Student: The target is an antitoxin SocA-like Panacea domain-containing protein from Coriobacteriia, possibly just one domain of it: MASILDVAEYILEKTGYVSTMKLQKLAFYSNALSLVETHRPLFPETFQAWVNGPVSLELYRRHRGRFIIGPGDIAPNPKIVQPLSEHERSFVDRTLHVLGDYEGDQLSGLSHGEAPWSDARQGCGDSDRCSVVISNEAIEGFYASRRCDNPLFLGGEN

The starting design is an 83-residue minibinder: MKESFEERSREETRREFRKLRKKIQKEVLRKIREELRKSKGSSNGKEKERRRERIKEIVEEFDRKLQDFLRSKGMDELFEEEV

Here is the predicted structure of the unmutated complex.
């Protein structure tokens, strides 16, 4: 099973430099796609319902204090990341095909309108950081449902 | 009941910071794209390394400016809120 760091490095190799907000959301949606299609996460790391959308703490620790990030920045020591399999890459490639041109603030806004994030935020203040984990069950349940109108899950390639 | 003066002041700072970040972020990404364009067609390993160093400097300056702003306001928590 890949790690979120393996996935993040592959995302950055494909996108080049992006905001750290965009990186986090692309990793979230890649994982959500795996959950919907295989009933298993792409990686074991989880996401919390932060103010501007889902954030993985493990990935955040690698980019803390930075606002723009690029290839090689997640893993200065390449030994801490492993290549993704073709199957694993396919979730990222499809996510990038549909959502790759969205900016980080647009991806944040997209996640705010979706139940996995919004339900986890219940009980949190609107501007408050919230360390509530967005469960894999909540992610799979919403993105596989008819309520989901996110283009990644409606008209994915082939 | 009502927001404290500190809470309103912090919210104003959040809005100011977000505007600053968005504006500078666009400029920085443009500069990075320009650096990559200048190296188009180059396969020299030395030139690739120098380009990487220049881009790293651009990103570090951007991050430092935003970090300094947040520290001057005593709002390091905004590092987390902008992800």
């Amino acid at each position: 099973m890949a790690s979120i760091l393996d996935v993040a490095e592959y995302i950055l190799e494909k996108t080049g430099y992006v905001s750290t907000m965009k990186l986090q959301k692309l990793a979230f949606y890649s994982n959500a796609l795996s959950l919907v299609e295989t009933h298993r996460p792409l990686f074991p790391e989880t996401f919390q319902a932060w103010v501007n959308g889902p954030v993985s703490l493990e990935l955040y620790r690698r980019h803390r204090g930075r606002f723009i990030i690029g290839p090689g920045d997640i893993a200065p020591n390449p030994k801490i990341v492993q290549p993704l399999s073709e199957h694993e890459r396919s979730f990222v490639d499809r996510t990038l095909h549909v959502l790759g041109d969205y900016e980080g603030d647009q991806l944040s806004g997209l996640s705010h309108g979706e139940a996995p994030w919004s339900d986890a935020r219940q009980g949190c203040g609107d501007s408050d950081r919230c360390s509530v984990v967005i469960s894999n069950e909540a992610i799979e349940g919403f993105y596989a449902s008819r309520r989901c109108d996110n283009p990644l899950f409606l008209g994915g390639e082939n | 009941m009502k927001e404290s003066f500190e809470e309103r002041s912090r919210e104003e700072t959040r809005r100011e910071f977000r505007k600053l970040r968005k504006k500078i972020q666009k400029e920085v990404l443009r500069k990075i794209r320009e650096e990559l364009r200048k190296s188009k067609g180059s396969s020299n390993g030395k030139e690739k390394e120098r380009r990487r160093e220049r881009i790293k400097e651009i990103v570090e300056e951007f991050d430092r400016k935003l970090q300094d702003f947040l520290r001057s306001k005593g709002m390091d928590e905004l590092f987390e809120e902008e992800v």

Where do they meet?

Tutor: Two binder helices surround a target loop carrying Phe67 and Ile68, with target Tyr17 alongside. The binder's tail reaches toward target Trp50 and Tyr60. Every structure and effect on binding here comes from computation, not measurement.

Student: What does the first round, Ile32Met/Glu80Asp, do to the binder?

Tutor: It is predicted to be very harmful. Met32 still touches target Tyr17. The shorter Asp80 hydrogen-bonds to target Tyr60 but gives up packing on target Trp50 and a salt bridge to target Arg129. Several contacts from the first helix also vanish, and neither swap can be singled out.

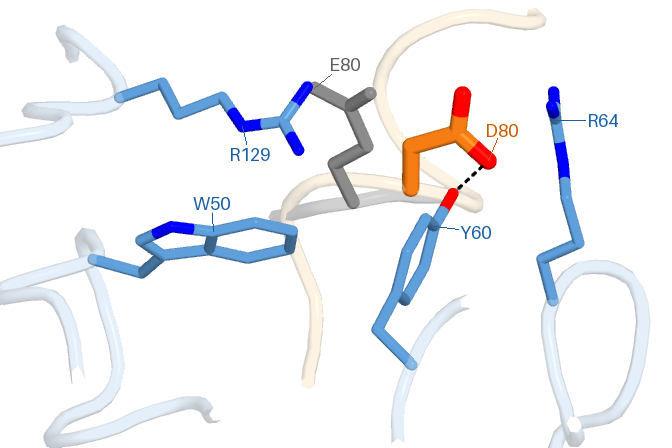
Glu80Asp near target Trp50, Tyr60 and Arg129, with the old side chain gray, the new one orange and target residues blue. Throughout, dashed lines are the polar contacts of just the one model drawn; a bond that most other predictions lack is treated as absent in the text.

Student: And Val59Met/Glu80Asp?

Tutor: This pair is predicted to be helpful and becomes the working design. Met59 keeps valine's packing on target Tyr17 and Ile68. Asp80 now engages target Tyr60, bridges to target Arg64 and hydrogen-bonds to the target's Gly65 backbone. Its effect apparently depends on the accompanying swap.

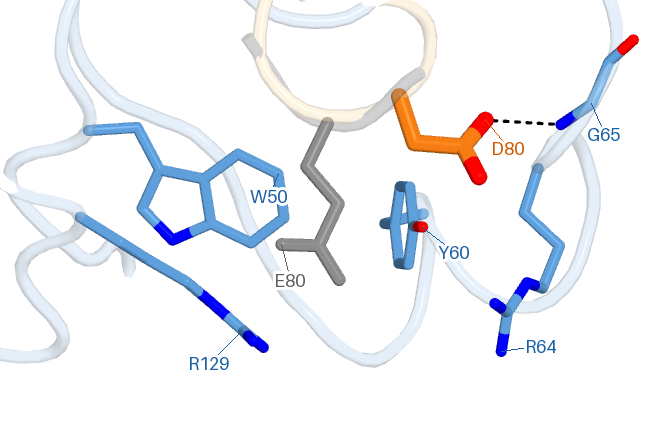
Glu80Asp with target Tyr60, Arg64, Gly65 and Arg129.

Student: What about Leu29Ser/Asp63Lys?

Tutor: The prediction is very harmful. Small, polar Ser29 loses leucine's packing on target Tyr17. Lys63 trades a hydrogen bond to the target's Phe67 backbone for one to its Gly65, and puts positive charge where aspartate lay against target Arg66. Either change could be costly.

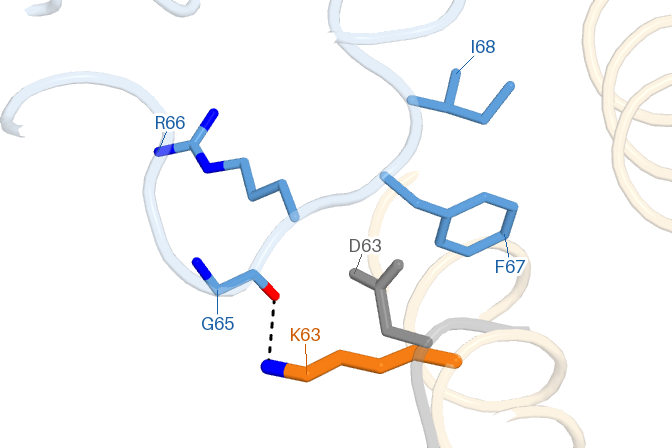
Asp63Lys with target Gly65, Arg66 and Phe67.

Student: Lys26Arg/Lys56Glu?

Tutor: It is predicted to be harmless, with no gain, so the working design stays. Position 26 makes no lasting contact either way. Glu56 gains a salt bridge to target Arg66 but sits near the negative target Asp73, which may offset it.

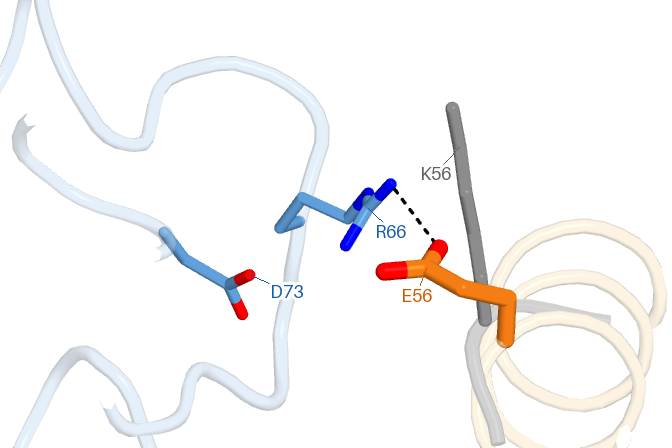
Lys56Glu with target Arg66 and Asp73.

Student: How does Arg21Lys/Met59Val fare?

Tutor: Harmless by prediction, and not kept. Lys21 packs on target Phe67 as arginine does. Val59 loses target Tyr17 and only grazes target Ile68, while binder Asp63 gains a salt bridge to target Arg66. Methionine therefore seems dispensable here.

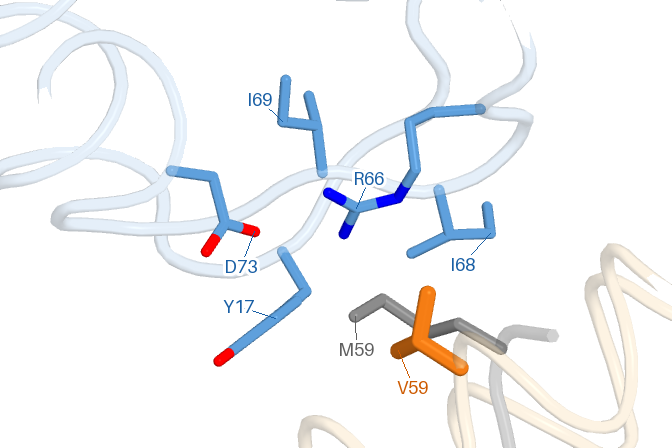
Met59Val with target Tyr17, Arg66 and Ile68.

Student: Leu66Pro/Phe79Tyr?

Tutor: These are predicted to be very harmful. Both positions still touch target Phe67, and Tyr79 adds hydrogen bonds to the target backbone at Gly65 and Arg66. The contacts hardly explain the drop, but proline lacks a backbone NH and may disrupt the second helix.

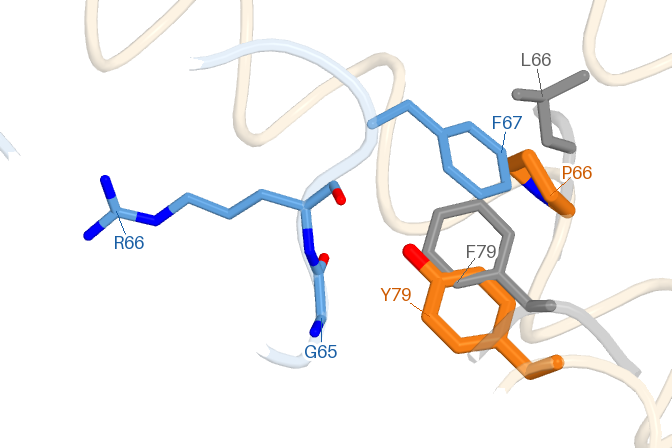
Phe79Tyr and Leu66Pro with target Gly65, Arg66 and Phe67.

Student: What happens with Lys22Arg/Leu29Gln?

Tutor: The predicted effect is harmful. Arg22 preserves lysine's salt bridge to target Asp105. Gln29 replaces packing on target Tyr17 with a hydrogen bond to its backbone, probably a poor exchange for burying a nonpolar side chain.

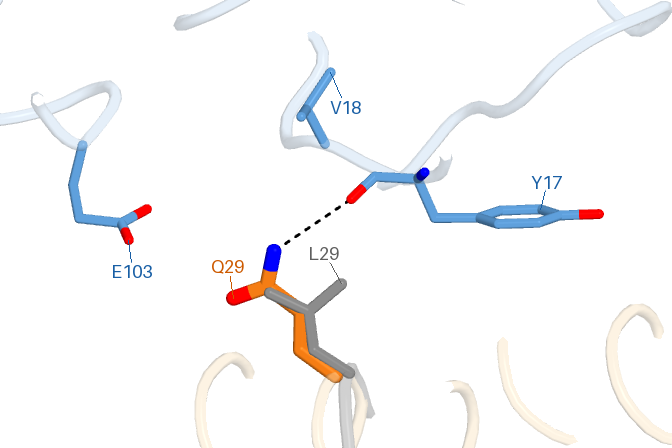
Leu29Gln with target Tyr17, Val18 and Glu103.

Student: Lys31Met/Phe79Val?

Tutor: That is predicted to be harmless, though no improvement. Position 31 stays clear of the target. Val79 keeps target Phe67 while losing target Gly65 and Arg66, so the larger ring appears optional.

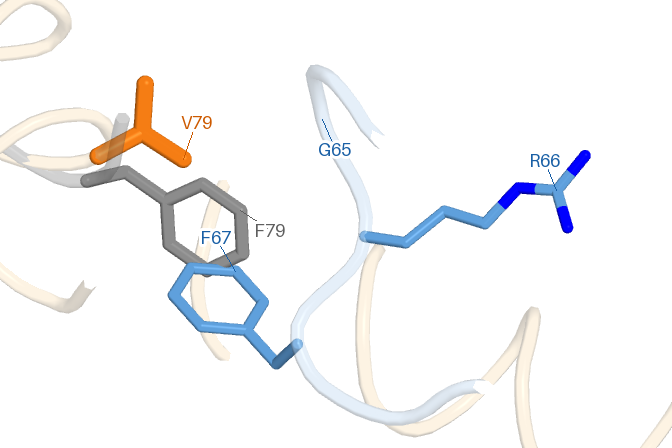
Phe79Val with target Gly65, Arg66 and Phe67.

Student: And Lys22Tyr/Val28Tyr?

Tutor: Again harmless in the prediction, leaving the working design unchanged. Tyr22 gives up the salt bridge to target Asp105, and Tyr28 only brushes target Ile68, where valine packs. New packing from binder Phe17, Ile32 and Phe62 may compensate.

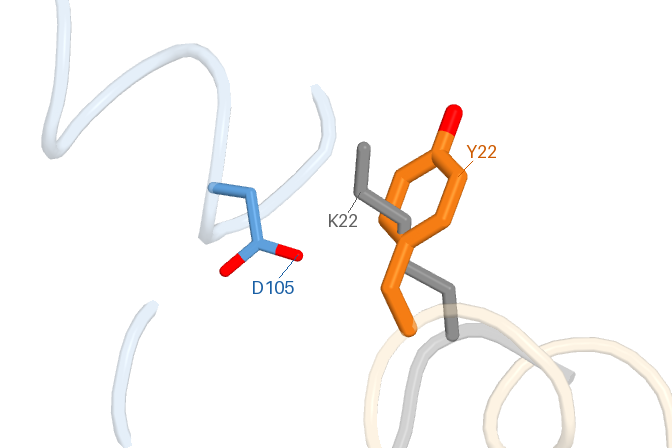
Lys22Tyr with target Asp105.

Student: Gln25Ile/Glu81Tyr?

Tutor: This round is predicted to be harmful. Ile25 leaves target Phe67 and a hydrogen bond with target Glu103 to pack on target Ser19 and Ile68. Tyr81 adds packing on target Trp50 and a hydrogen bond to target Arg129, but removes a negative charge beside that arginine. Which change costs more is unclear.

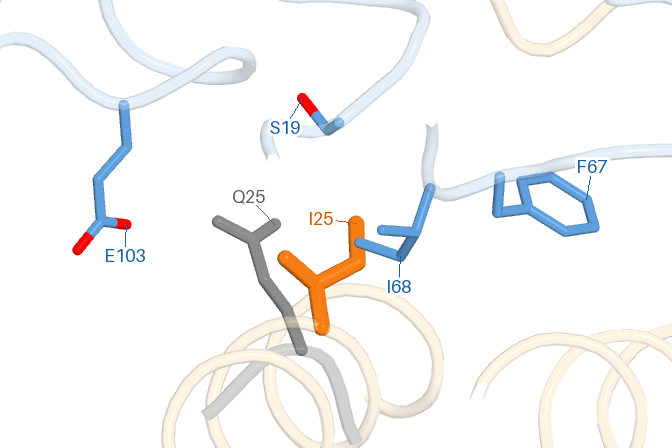
Gln25Ile with target Ser19, Phe67, Ile68 and Glu103.

Student: What of Gln25Lys/Asp63His?

Tutor: It is predicted to be very harmful. Lys25 forms a salt bridge with target Glu103 but shifts from target Phe67 to Ile68. The binder's His63 loses target Arg66 and the hydrogen bond to the target's Phe67 backbone, turning to target Gly65 as lysine does. That shared pattern suggests aspartate matters, although neither replacement comes alone.

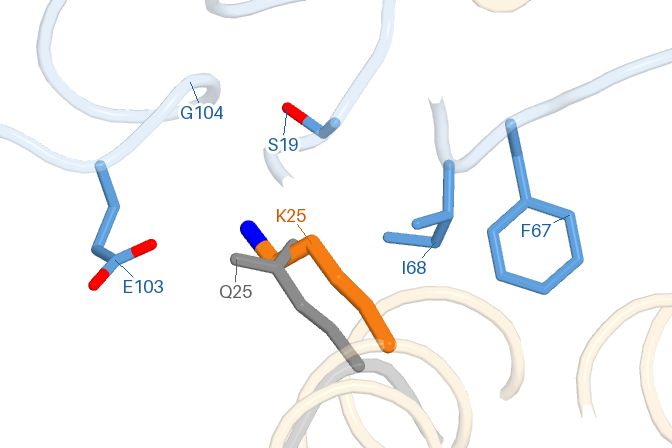
Gln25Lys with target Phe67, Ile68 and Glu103.

Student: Val28Gly/Phe62Val?

Tutor: Predicted to be helpful, this pair joins the working design. Gly28 gives up most contact with target Ile68, while Val62 packs on it where phenylalanine has no steady contact. Binder Gln25 exchanges its bond to target Glu103 for one to the target's Phe67 backbone, and binder Leu29 reaches target Val18. Less bulk may let the helices settle around the loop, but the credit belongs to the pair.

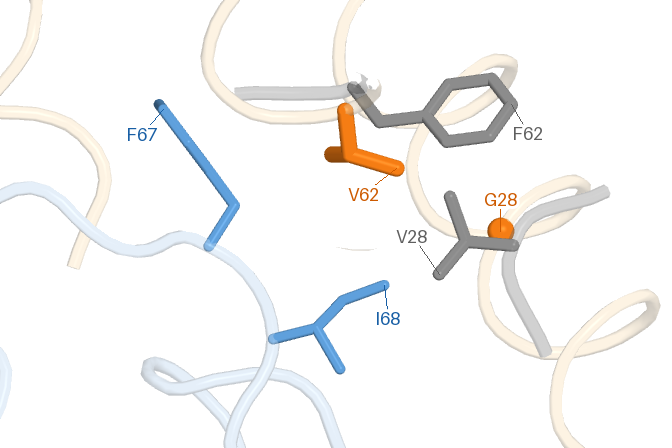
Val28Gly and Phe62Val with target Phe67 and Ile68.

Student: Arg10Lys/Gln25Val?

Tutor: The predicted result is harmless but no better. Position 10 has no steady partner. Val25 loses the backbone hydrogen bond yet packs on both target Phe67 and Ile68. Isoleucine and lysine both lose Phe67, so keeping that contact may matter more than polarity.

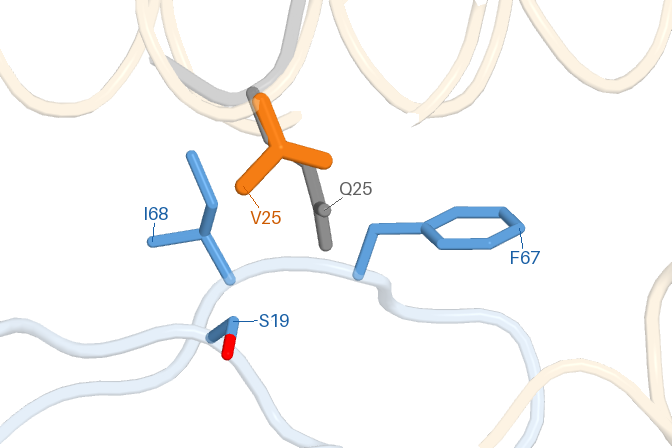
Gln25Val with target Ser19, Phe67 and Ile68.

Student: How about Glu3Lys/Lys56Glu?

Tutor: It is predicted to be harmless and is not carried forward. Position 3 stays off the interface. Glu56 again forms a salt bridge to target Arg66 without a gain, perhaps because water competes for such charges.

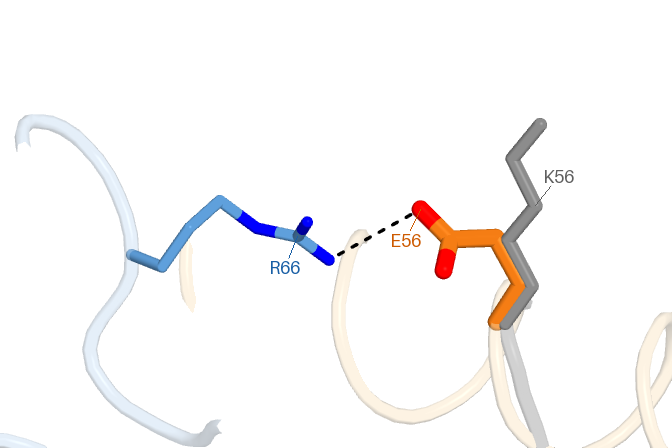
Lys56Glu with target Arg66.

Student: Leu29Ile/Phe79Ile?

Tutor: The prediction is harmless, with the working design retained. Ile29 loses target Tyr17 but keeps nonpolar packing on target Val18 and Ile68. Ile79 lets go of target Phe67 and merely skims target Gly65, another sign that this tail position is tolerant.

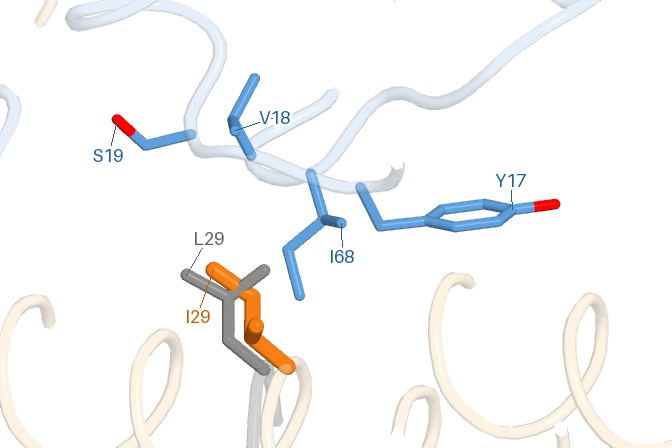
Leu29Ile with target Tyr17, Val18 and Ile68.

Student: Phe17Tyr/Leu29Arg?

Tutor: Together they are predicted to be very harmful. The binder's new Tyr17 loses phenylalanine's contact with target Phe67. Arg29 abandons the nonpolar patch, bridging to target Glu103 but approaching the positive target Lys22. This fits the serine and glutamine rounds, though the swap at 17 may contribute.

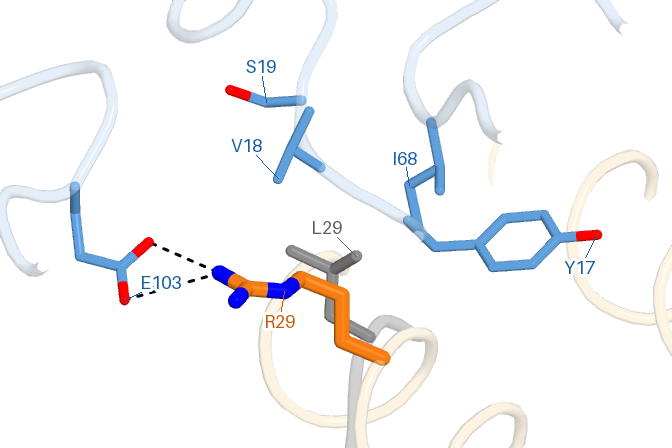
Leu29Arg with target Tyr17, Val18, Ile68 and Glu103.

Student: And Glu11Lys/Leu29Phe?

Tutor: These are predicted to be harmless, without earning a place. Lys11 only brushes target Ser127, where glutamate has no steady contact. Phe29 keeps target Tyr17, Val18 and Ile68 and adds target Ser19, so the patch seems to accept several nonpolar shapes.

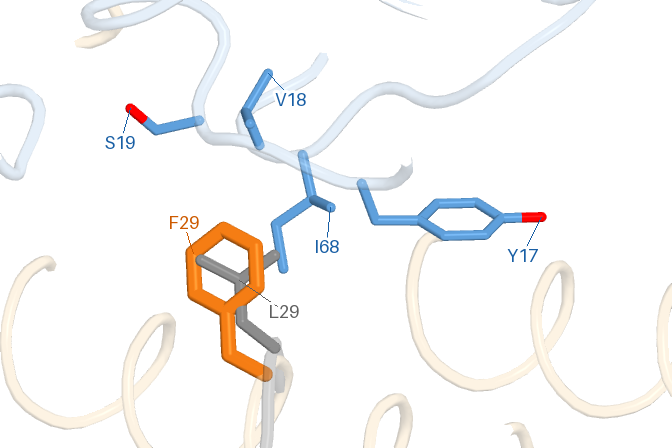
Leu29Phe with target Tyr17, Val18, Ser19 and Ile68.

Student: Which design is best overall?

Tutor: The one carrying Val28Gly/Val59Met/Phe62Val/Glu80Asp, predicted to be far better than the start, with a confidently modelled interface: MKESFEERSREETRREFRKLRKKIQKEGLRKIREELRKSKGSSNGKEKERRRERIKEIMEEVDRKLQDFLRSKGMDELFDEEV

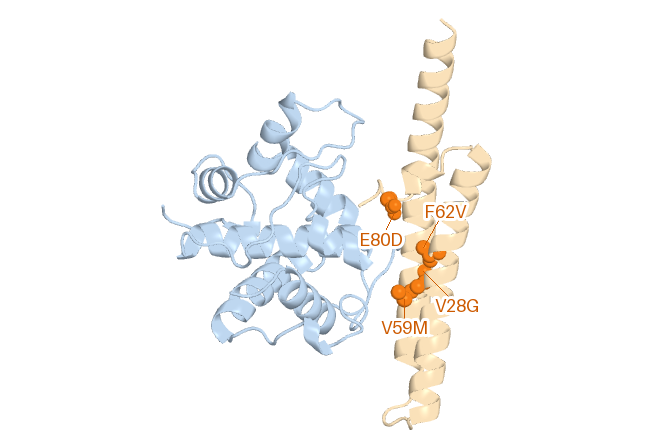
The final complex, with the target pale blue, the binder pale orange and side chains that differ from the start as orange spheres.

Student: So what does this target want from a binder?

Tutor: The predictions favor a largely nonpolar cradle. Binder Phe17, Arg21, Gln25 and Leu66 pack on target Phe67, while binder Leu29, Ile32, Met59 and Val62 cover target Ile68, the first three also meeting target Tyr17. On the binder, they favor leucine, isoleucine or phenylalanine at 29, glutamine or valine at 25, and small residues at 28 and 62 together.

Binder Asp63 suits target Arg66 and the neighboring backbone. In the tail, Asp80 engages target Tyr60 and Arg64, and Val83, never varied, packs on target Gln24, Val55, Tyr60 and His63, while position 79 is forgiving.

Although all the evidence comes from paired swaps, the predictions argue against polar or charged residues at binder position 29, lysine or histidine at 63, and proline at 66. An extra salt bridge or hydrogen bond is no guarantee of a predicted gain.